Designing a Minibinder for a Sea Urchin C1q Domain

The binder in this study covered a patch of strands and loops on a C1q domain-containing protein from Euechinoidea, a group of sea urchins. The patch mixed hydrophobic side chains, charged residues and exposed backbone. All structures and binding effects described here were computed, not measured.

Target sequence: MGQGPYAVVPETAMREEPEPEPEDARKVHFSVVFSALLEGGDEAQRIPFERALSESSESTYDTVANEFRCTIPGSYFFTFTIHPQEDKGASVSLMKNGVGQVMLSAARKKRVSNSVCSQSAILDLVEEDKVWLQLASGSEYGIRSHPGVPMVTFTGIMVN

Starting design, an 86-residue minibinder: MSLKERLKSGKRNLKELGISYERVKRKLRSTEGITSKEQENAIQFKIGKSNFFVFKNGRINAVNKYDEEDLDLLVEILEEILEEAR

Structure prediction before any mutation:
């Protein structure tokens, strides 16, 4: 019978459609690697990740500035893996706009060179927030990766 | 887009610009005022106050915030390599 044009559905409240999620088309992500040796110096240093294993768009991770710049606000999962240089420690901070959020600290020990350490966090970001990994100043610190299969990584992904 | 702008954007590497890693390495080692240290797959070098890496895959990375004047000097070196290849 004639229910089509008379369906009384309030304009705004009647539909229970899922809210659109931008995740399918626009999930921001990167996984970058550093394959060389970075020795600690007189100043803190950004780890110079040179190659993307994967990224959602070209230059999602800015390799010249050595940072992730947020263009889509949201919550982001970050994880990083560091391999200390032989006979040295490593102190690496996940930085947001110049402020340390979490730190990976590996003490200087007489151990095999294949020991890696990882640290992770979720950060809530807004547009133009900048995130990077920073090696602390000091000659007691150093990061050595492997030139063939890198041991030093930084990954970020938008979780929502 | 200028060579400097391409480097800052991170969208191109030396291979896409037609610049050989080996020529960059050779030029950096022969240039007075540049301190460099070669590694298996990269060369780390200092120009002025700025530290850079050039990797065999053609990527150039600054270690810290770089001085714009230092980047200009790096661009000059890369342009000289391109001219020498003519």

Each variant was made from the best design so far, initially the starting design, and compared with it.

(1) F53S replaced a phenylalanine in the binder's third strand that packed against target F34, L38 and P48. For binding to the target, the mutation was predicted to be very harmful. The model could no longer place the binder with confidence. A small, polar serine probably left uncovered the hydrophobic surface that the ring had buried.

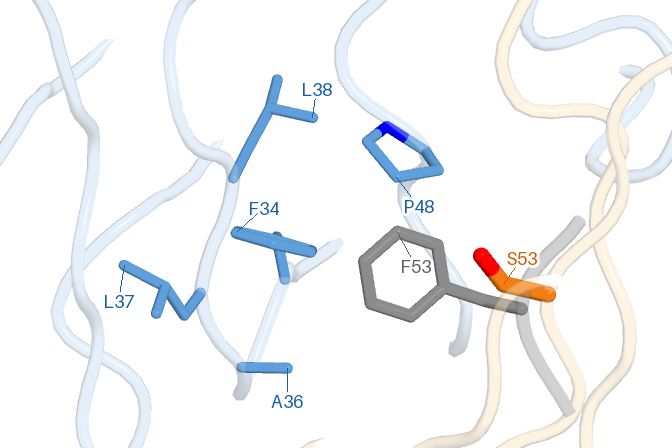
F53S near target F34, L38 and P48, with the old side chain in gray, the new one in orange and target residues in blue. The close-ups each come from a single predicted structure, whose polar contacts are dashed; the text goes by what most predictions agree on, which may be fewer bonds.

(2) E40Q/V63F changed two binder loop residues. E40 lay against target P147, while V63 touched target Q45 and shared a backbone hydrogen bond with target R46. The variant's affinity was estimated to be lower than that of the starting design. Q40 still met P147, and F63 kept the backbone bond but packed against target L38 and P48 instead of Q45. The larger ring may have fitted poorly, although the lost charge at position 40 could also have been responsible.

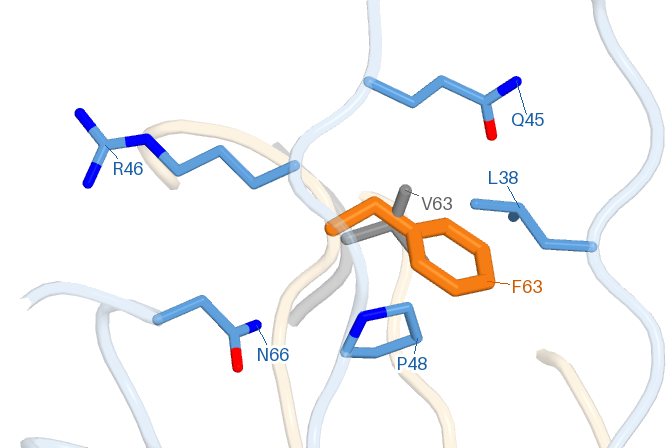
V63F beside target L38, Q45, R46 and P48.

(3) K11S shortened a binder loop lysine that rested against target E58. Carrying this mutation, the modelled complex appeared about as stable as before. Serine only grazed target E58 and S59, which suggested that the lysine's contact contributed little in this design. The starting design was retained.

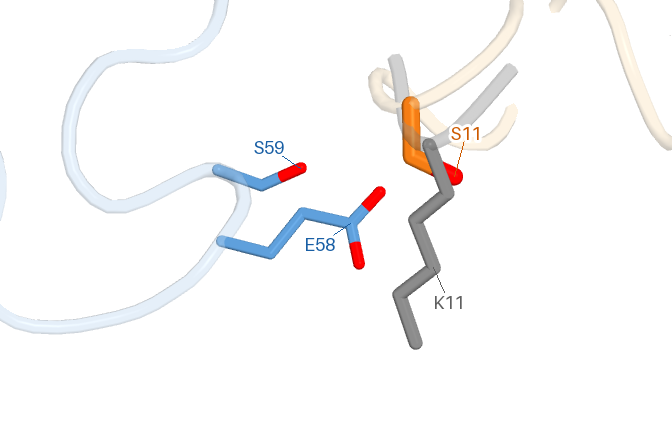
K11S next to target E58 and S59.

(4) Q39W/N61E altered two hydrogen-bonding residues of the binder. Q39, in a loop, packed against target L37 and bonded to its backbone. N61, in the fourth strand, touched target P48 and T63 and bonded to the backbone of target F49 and T63. In the prediction, the pair seemed to diminish affinity severely, and no reliable complex emerged. Tryptophan changed the shape and bonding options at one site, while glutamate brought a negative charge near target E50 at the other. This variant alone could not separate the two effects.

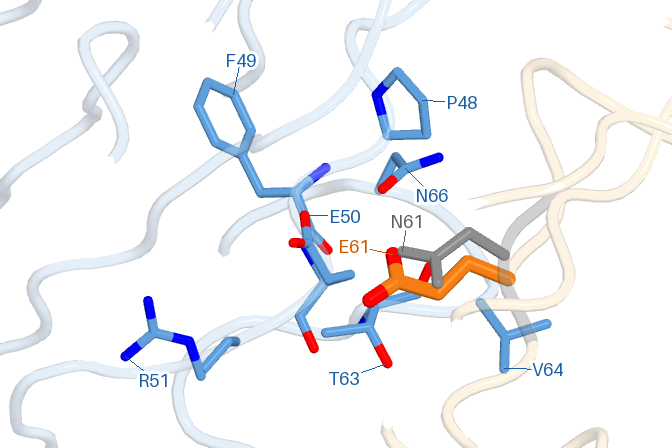
N61E, with the variant laid onto the earlier design's pose, near target P48, F49, E50 and T63.

(5) F55S removed the ring of a third-strand binder phenylalanine that contacted target F34 and E50. After this mutation, the binder showed a large loss in predicted affinity. Its placement on the target became uncertain, as with F53S. The two phenylalanines, side by side on one face of the strand, probably formed a shared hydrophobic anchor over target F34.

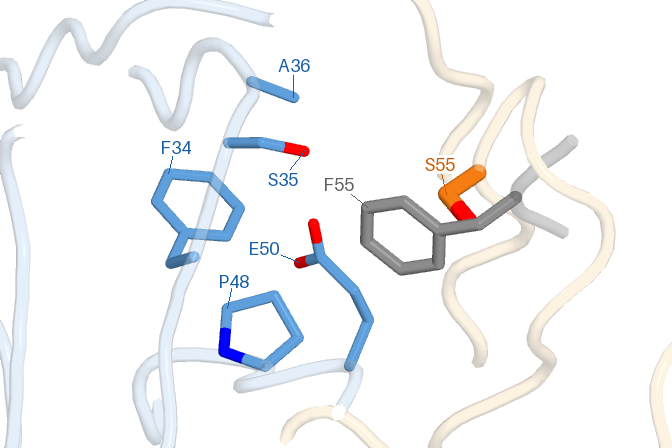
F55S near target F34, A36 and E50.

(6) Q39G deleted the binder side chain that touched target L37 and hydrogen-bonded to its backbone. When the mutation was applied, computed binding went down. Glycine made no lasting contact with the target, and binder K11 also lost touch with target E58. The missing glutamine contacts were the simplest explanation, perhaps compounded by a more flexible loop.

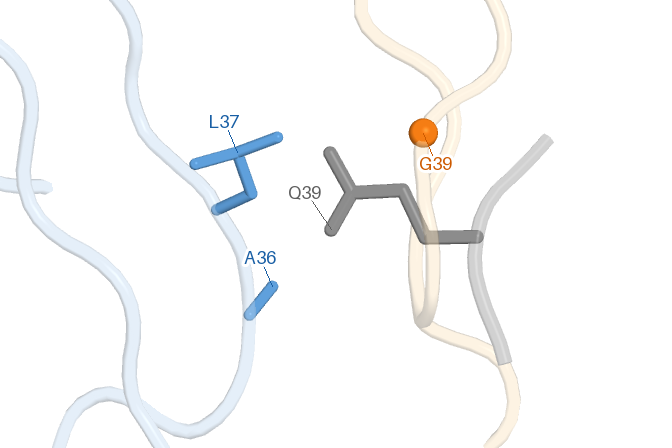
Q39G beside target A36 and L37.

(7) Q39W, now on its own, put tryptophan in place of the same glutamine at target L37. For binding, it was predicted to be harmful. The ring packed against L37 but made no hydrogen bond to its backbone, so bulk apparently could not replace that bond. The loss was smaller than with Q39W/N61E, implying that N61E had added damage in that pair.

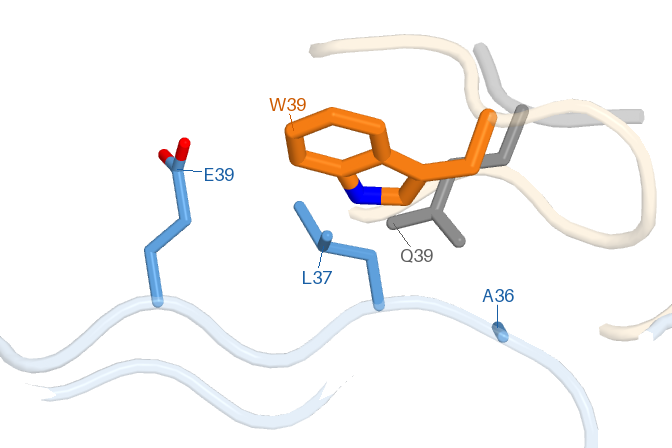
Q39W near target A36, L37 and E39.

(8) F55M exchanged the binder ring lying against target F34 and E50 for a flexible hydrophobic chain. The variant's affinity was estimated to be far below that of the starting design. Methionine touched target A36 and E50 but not F34. Binder E40 and N41 also came away from target P147, and N41 lost its hydrogen bond to target S35. Taken with F55S, this suggested that the site needed the shape of an aromatic ring as well as hydrophobicity.

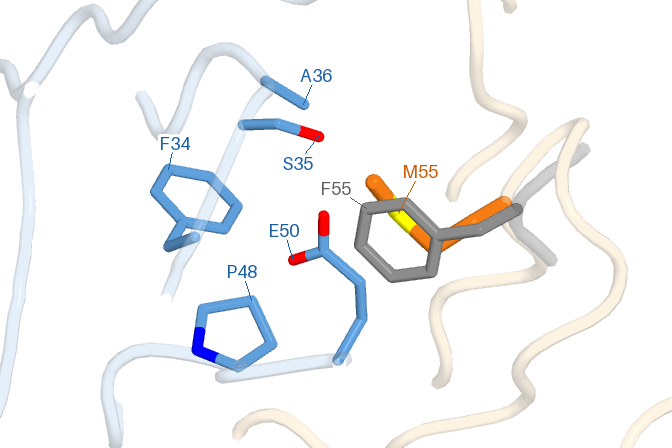
F55M among target F34, S35, A36 and E50.

(9) N61H substituted histidine for the binder asparagine that packed against target P48 and T63 and bonded to the backbone of target F49 and T63. With this mutation, the modelled complex appeared less stable. Histidine kept the bond to T63, lost the one to F49, and lay against target E50 instead of P48. The compact, neutral amide of asparagine probably matched this backbone better than a ring or an acid did.

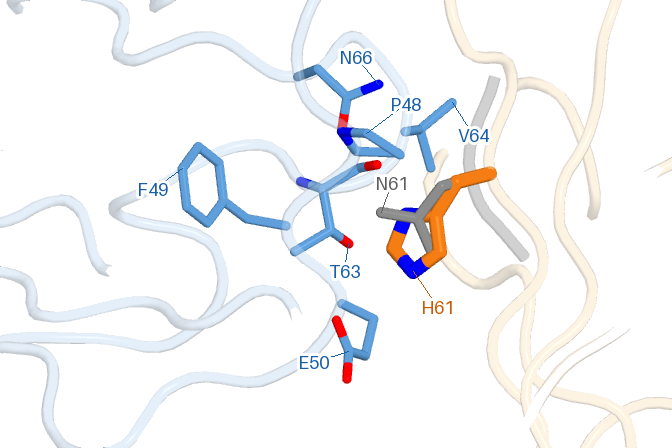
N61H near target P48, F49, E50 and T63.

(10) R59Y replaced an arginine in the binder's fourth strand that touched target E50. The mutation seemed to enhance predicted affinity, and the variant became the best design so far. Tyrosine packed against target E50 and R51. Elsewhere, binder K11 gained a salt bridge to target E55, while binder N61 lost its bond to the backbone of target T63. The arginine had formed no salt bridge with E50, so a flat ring covering more surface may have used the position better.

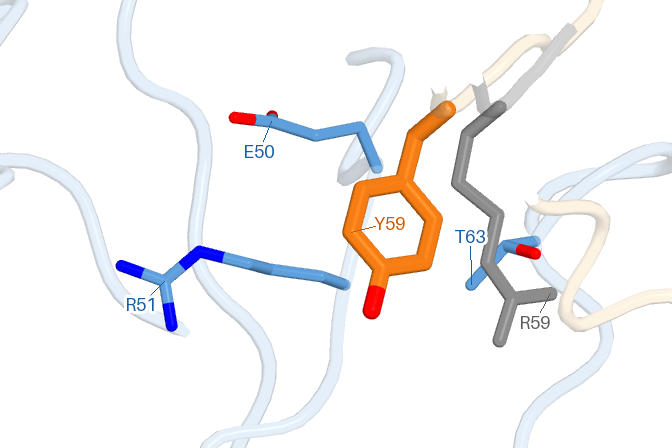
R59Y beside target E50, R51 and T63.

(11) L7Y/F53M was built on the R59Y design. Binder L7, in the first helix, only brushed target V64, whereas binder F53 now packed against target F34 and P48. After these mutations, the binder showed a loss in predicted affinity. Y7 remained marginal, and M53 kept F34 but lost P48. Binder R12 gained packing and hydrogen bonds with target T63, while the salt bridge from binder K11 to target E55 disappeared. Poorer coverage by methionine was a plausible cause, but neither mutation was isolated here.

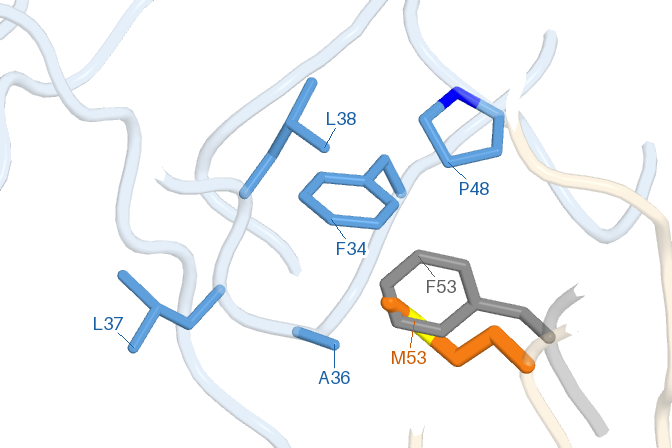
F53M near target F34, L38 and P48.

(12) V63P changed the binder loop valine that, in the best design so far, touched target Q45 and P48 and shared a backbone bond with target R46. With proline there, computed binding went down. The Q45 contact and the backbone bond survived, but the P48 contact did not. Binder N64 lost its bond to the backbone of target R46, and binder F53 left target F34. Binder N61 left target E50, though it regained its bond to target T63. Proline's rigid ring may have shifted the loop and its neighbors.

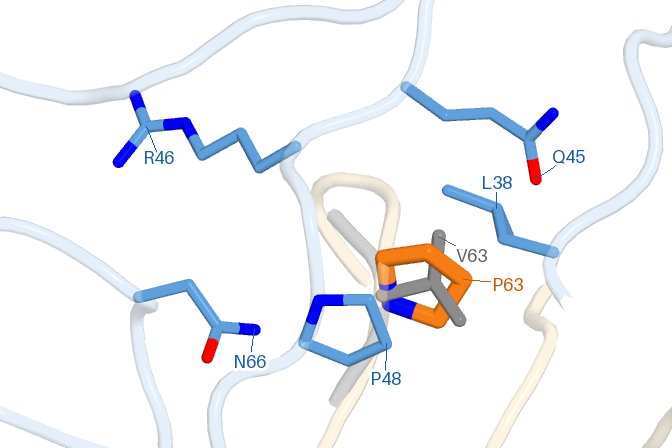
V63P beside target Q45, R46 and P48.

(13) Q39F placed phenylalanine where the binder's glutamine contacted target L37 and its backbone. For binding to the target, it was predicted to be very harmful, and the model found no convincing placement. Like glycine and tryptophan, phenylalanine did not offer the amide that had reached the L37 backbone. The contacts did not explain why its loss was the largest of the three.

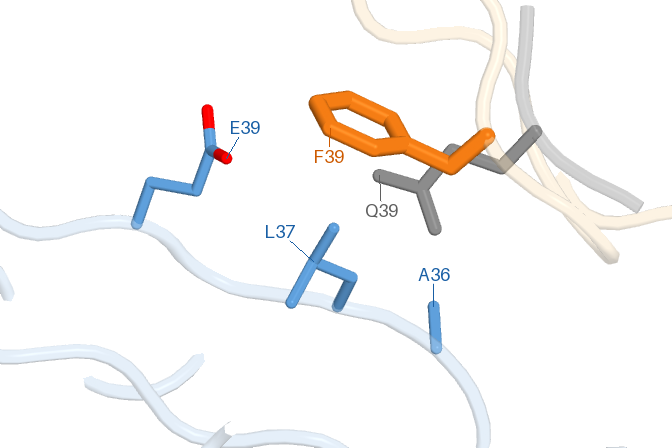
Q39F near target A36, L37 and E39.

(14) K11R/R12M changed adjacent binder loop residues. In the R59Y design, K11 touched target E55, E58 and T63, formed a salt bridge with E55, and hydrogen-bonded to the backbone of target Y61 and, through its own backbone, to T63. R12 had no persistent target contact. The variant's affinity was estimated to be higher, making it the best design so far. R11 kept the E55 and Y61 interactions, while M12 just reached target V64. Binder G10 gained a backbone bond with target T63, and binder N61 bonded to T63 again and packed against V64. Binder A62 lost a bond to target N66, and binder Y66 left V64. The loop may have settled better against the target backbone, but neither mutation could be credited alone.

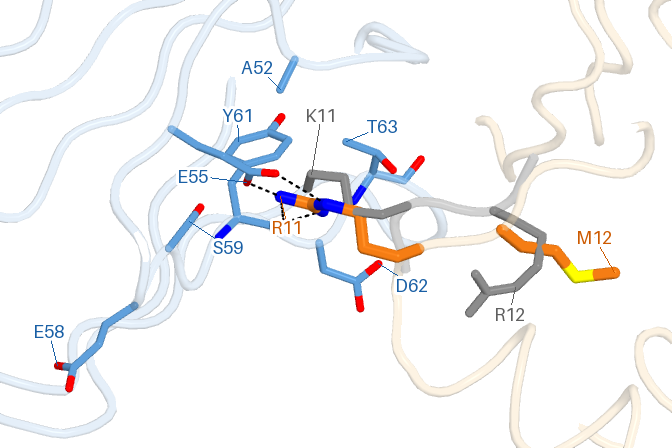
K11R/R12M near target E55, Y61 and T63.

(15) F53M was tested alone on the K11R/R12M/R59Y design, replacing the ring that lay against target F34 and P48. Carrying it, the modelled complex appeared less stable. Methionine now kept P48 and lost F34, the reverse of variant 11. Binder F55 gained contact with target A36, but binder G10 lost its backbone bond with target T63. Methionine apparently could not span the surface that phenylalanine covered.

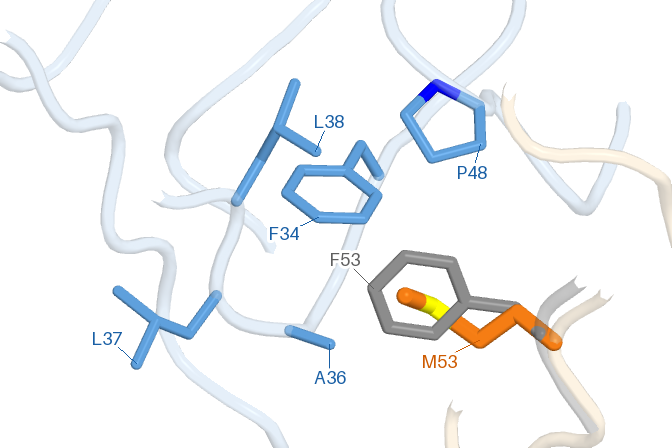
F53M among target F34, A36 and P48.

(16) R11K/F53M started from the same design, in which binder R11 paired with target E55 and the backbone of target Y61, and binder F53 covered target F34 and P48. Together, the mutations seemed to diminish predicted affinity. Lysine preserved the arginine's interactions, whereas M53 again touched only P48. Binder F55 reached target A36, and binder N64 lost its bond to the backbone of target R46. Since F53M alone had also lowered the estimate, it probably accounted for the loss, leaving the choice between lysine and arginine unresolved.

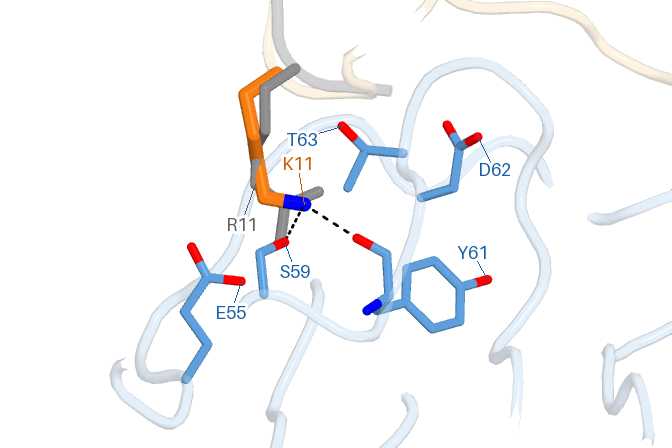
R11K near target E55, Y61 and T63.

The best design overall was variant 14, carrying K11R/R12M/R59Y. Its interface was modelled with confidence, and its predicted binding was far better than that of the starting design.

Final design: MSLKERLKSGRMNLKELGISYERVKRKLRSTEGITSKEQENAIQFKIGKSNFFVFKNGYINAVNKYDEEDLDLLVEILEEILEEAR

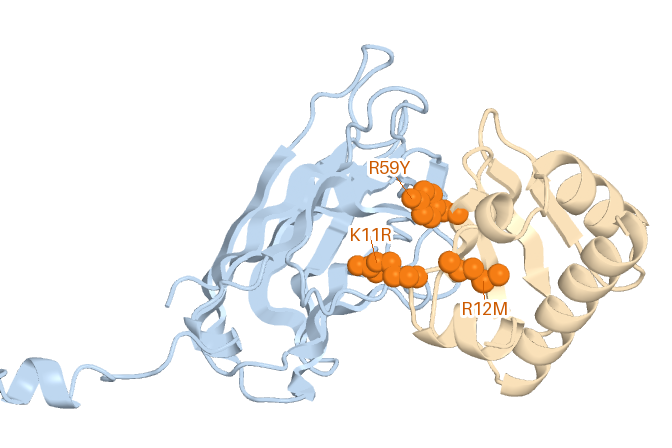
The whole final complex, with the target in pale blue, the binder in pale orange and the side chains that differ from the start as orange spheres.

For this target, the predictions favored an aromatic center, with phenylalanines at binder positions 53 and 55 over target F34, P48 and E50, and tyrosine at 59 against target E50 and R51. Around it they favored neutral amides that bonded to target backbone: binder Q39 at L37, and binder N61 at P48, F49 and T63. Valine suited binder position 63, within a stretch from A62 to N64 that hydrogen-bonded to the backbone of target V64, R46 and A44. The best design also held a positive residue at position 11 facing target E55, with methionine beside it, although serine had been tolerated at 11 before that salt bridge formed. The predictions argued against serine or methionine at 53 and 55, glycine or aromatic rings at 39, histidine and probably glutamate at 61, and proline and possibly phenylalanine at 63.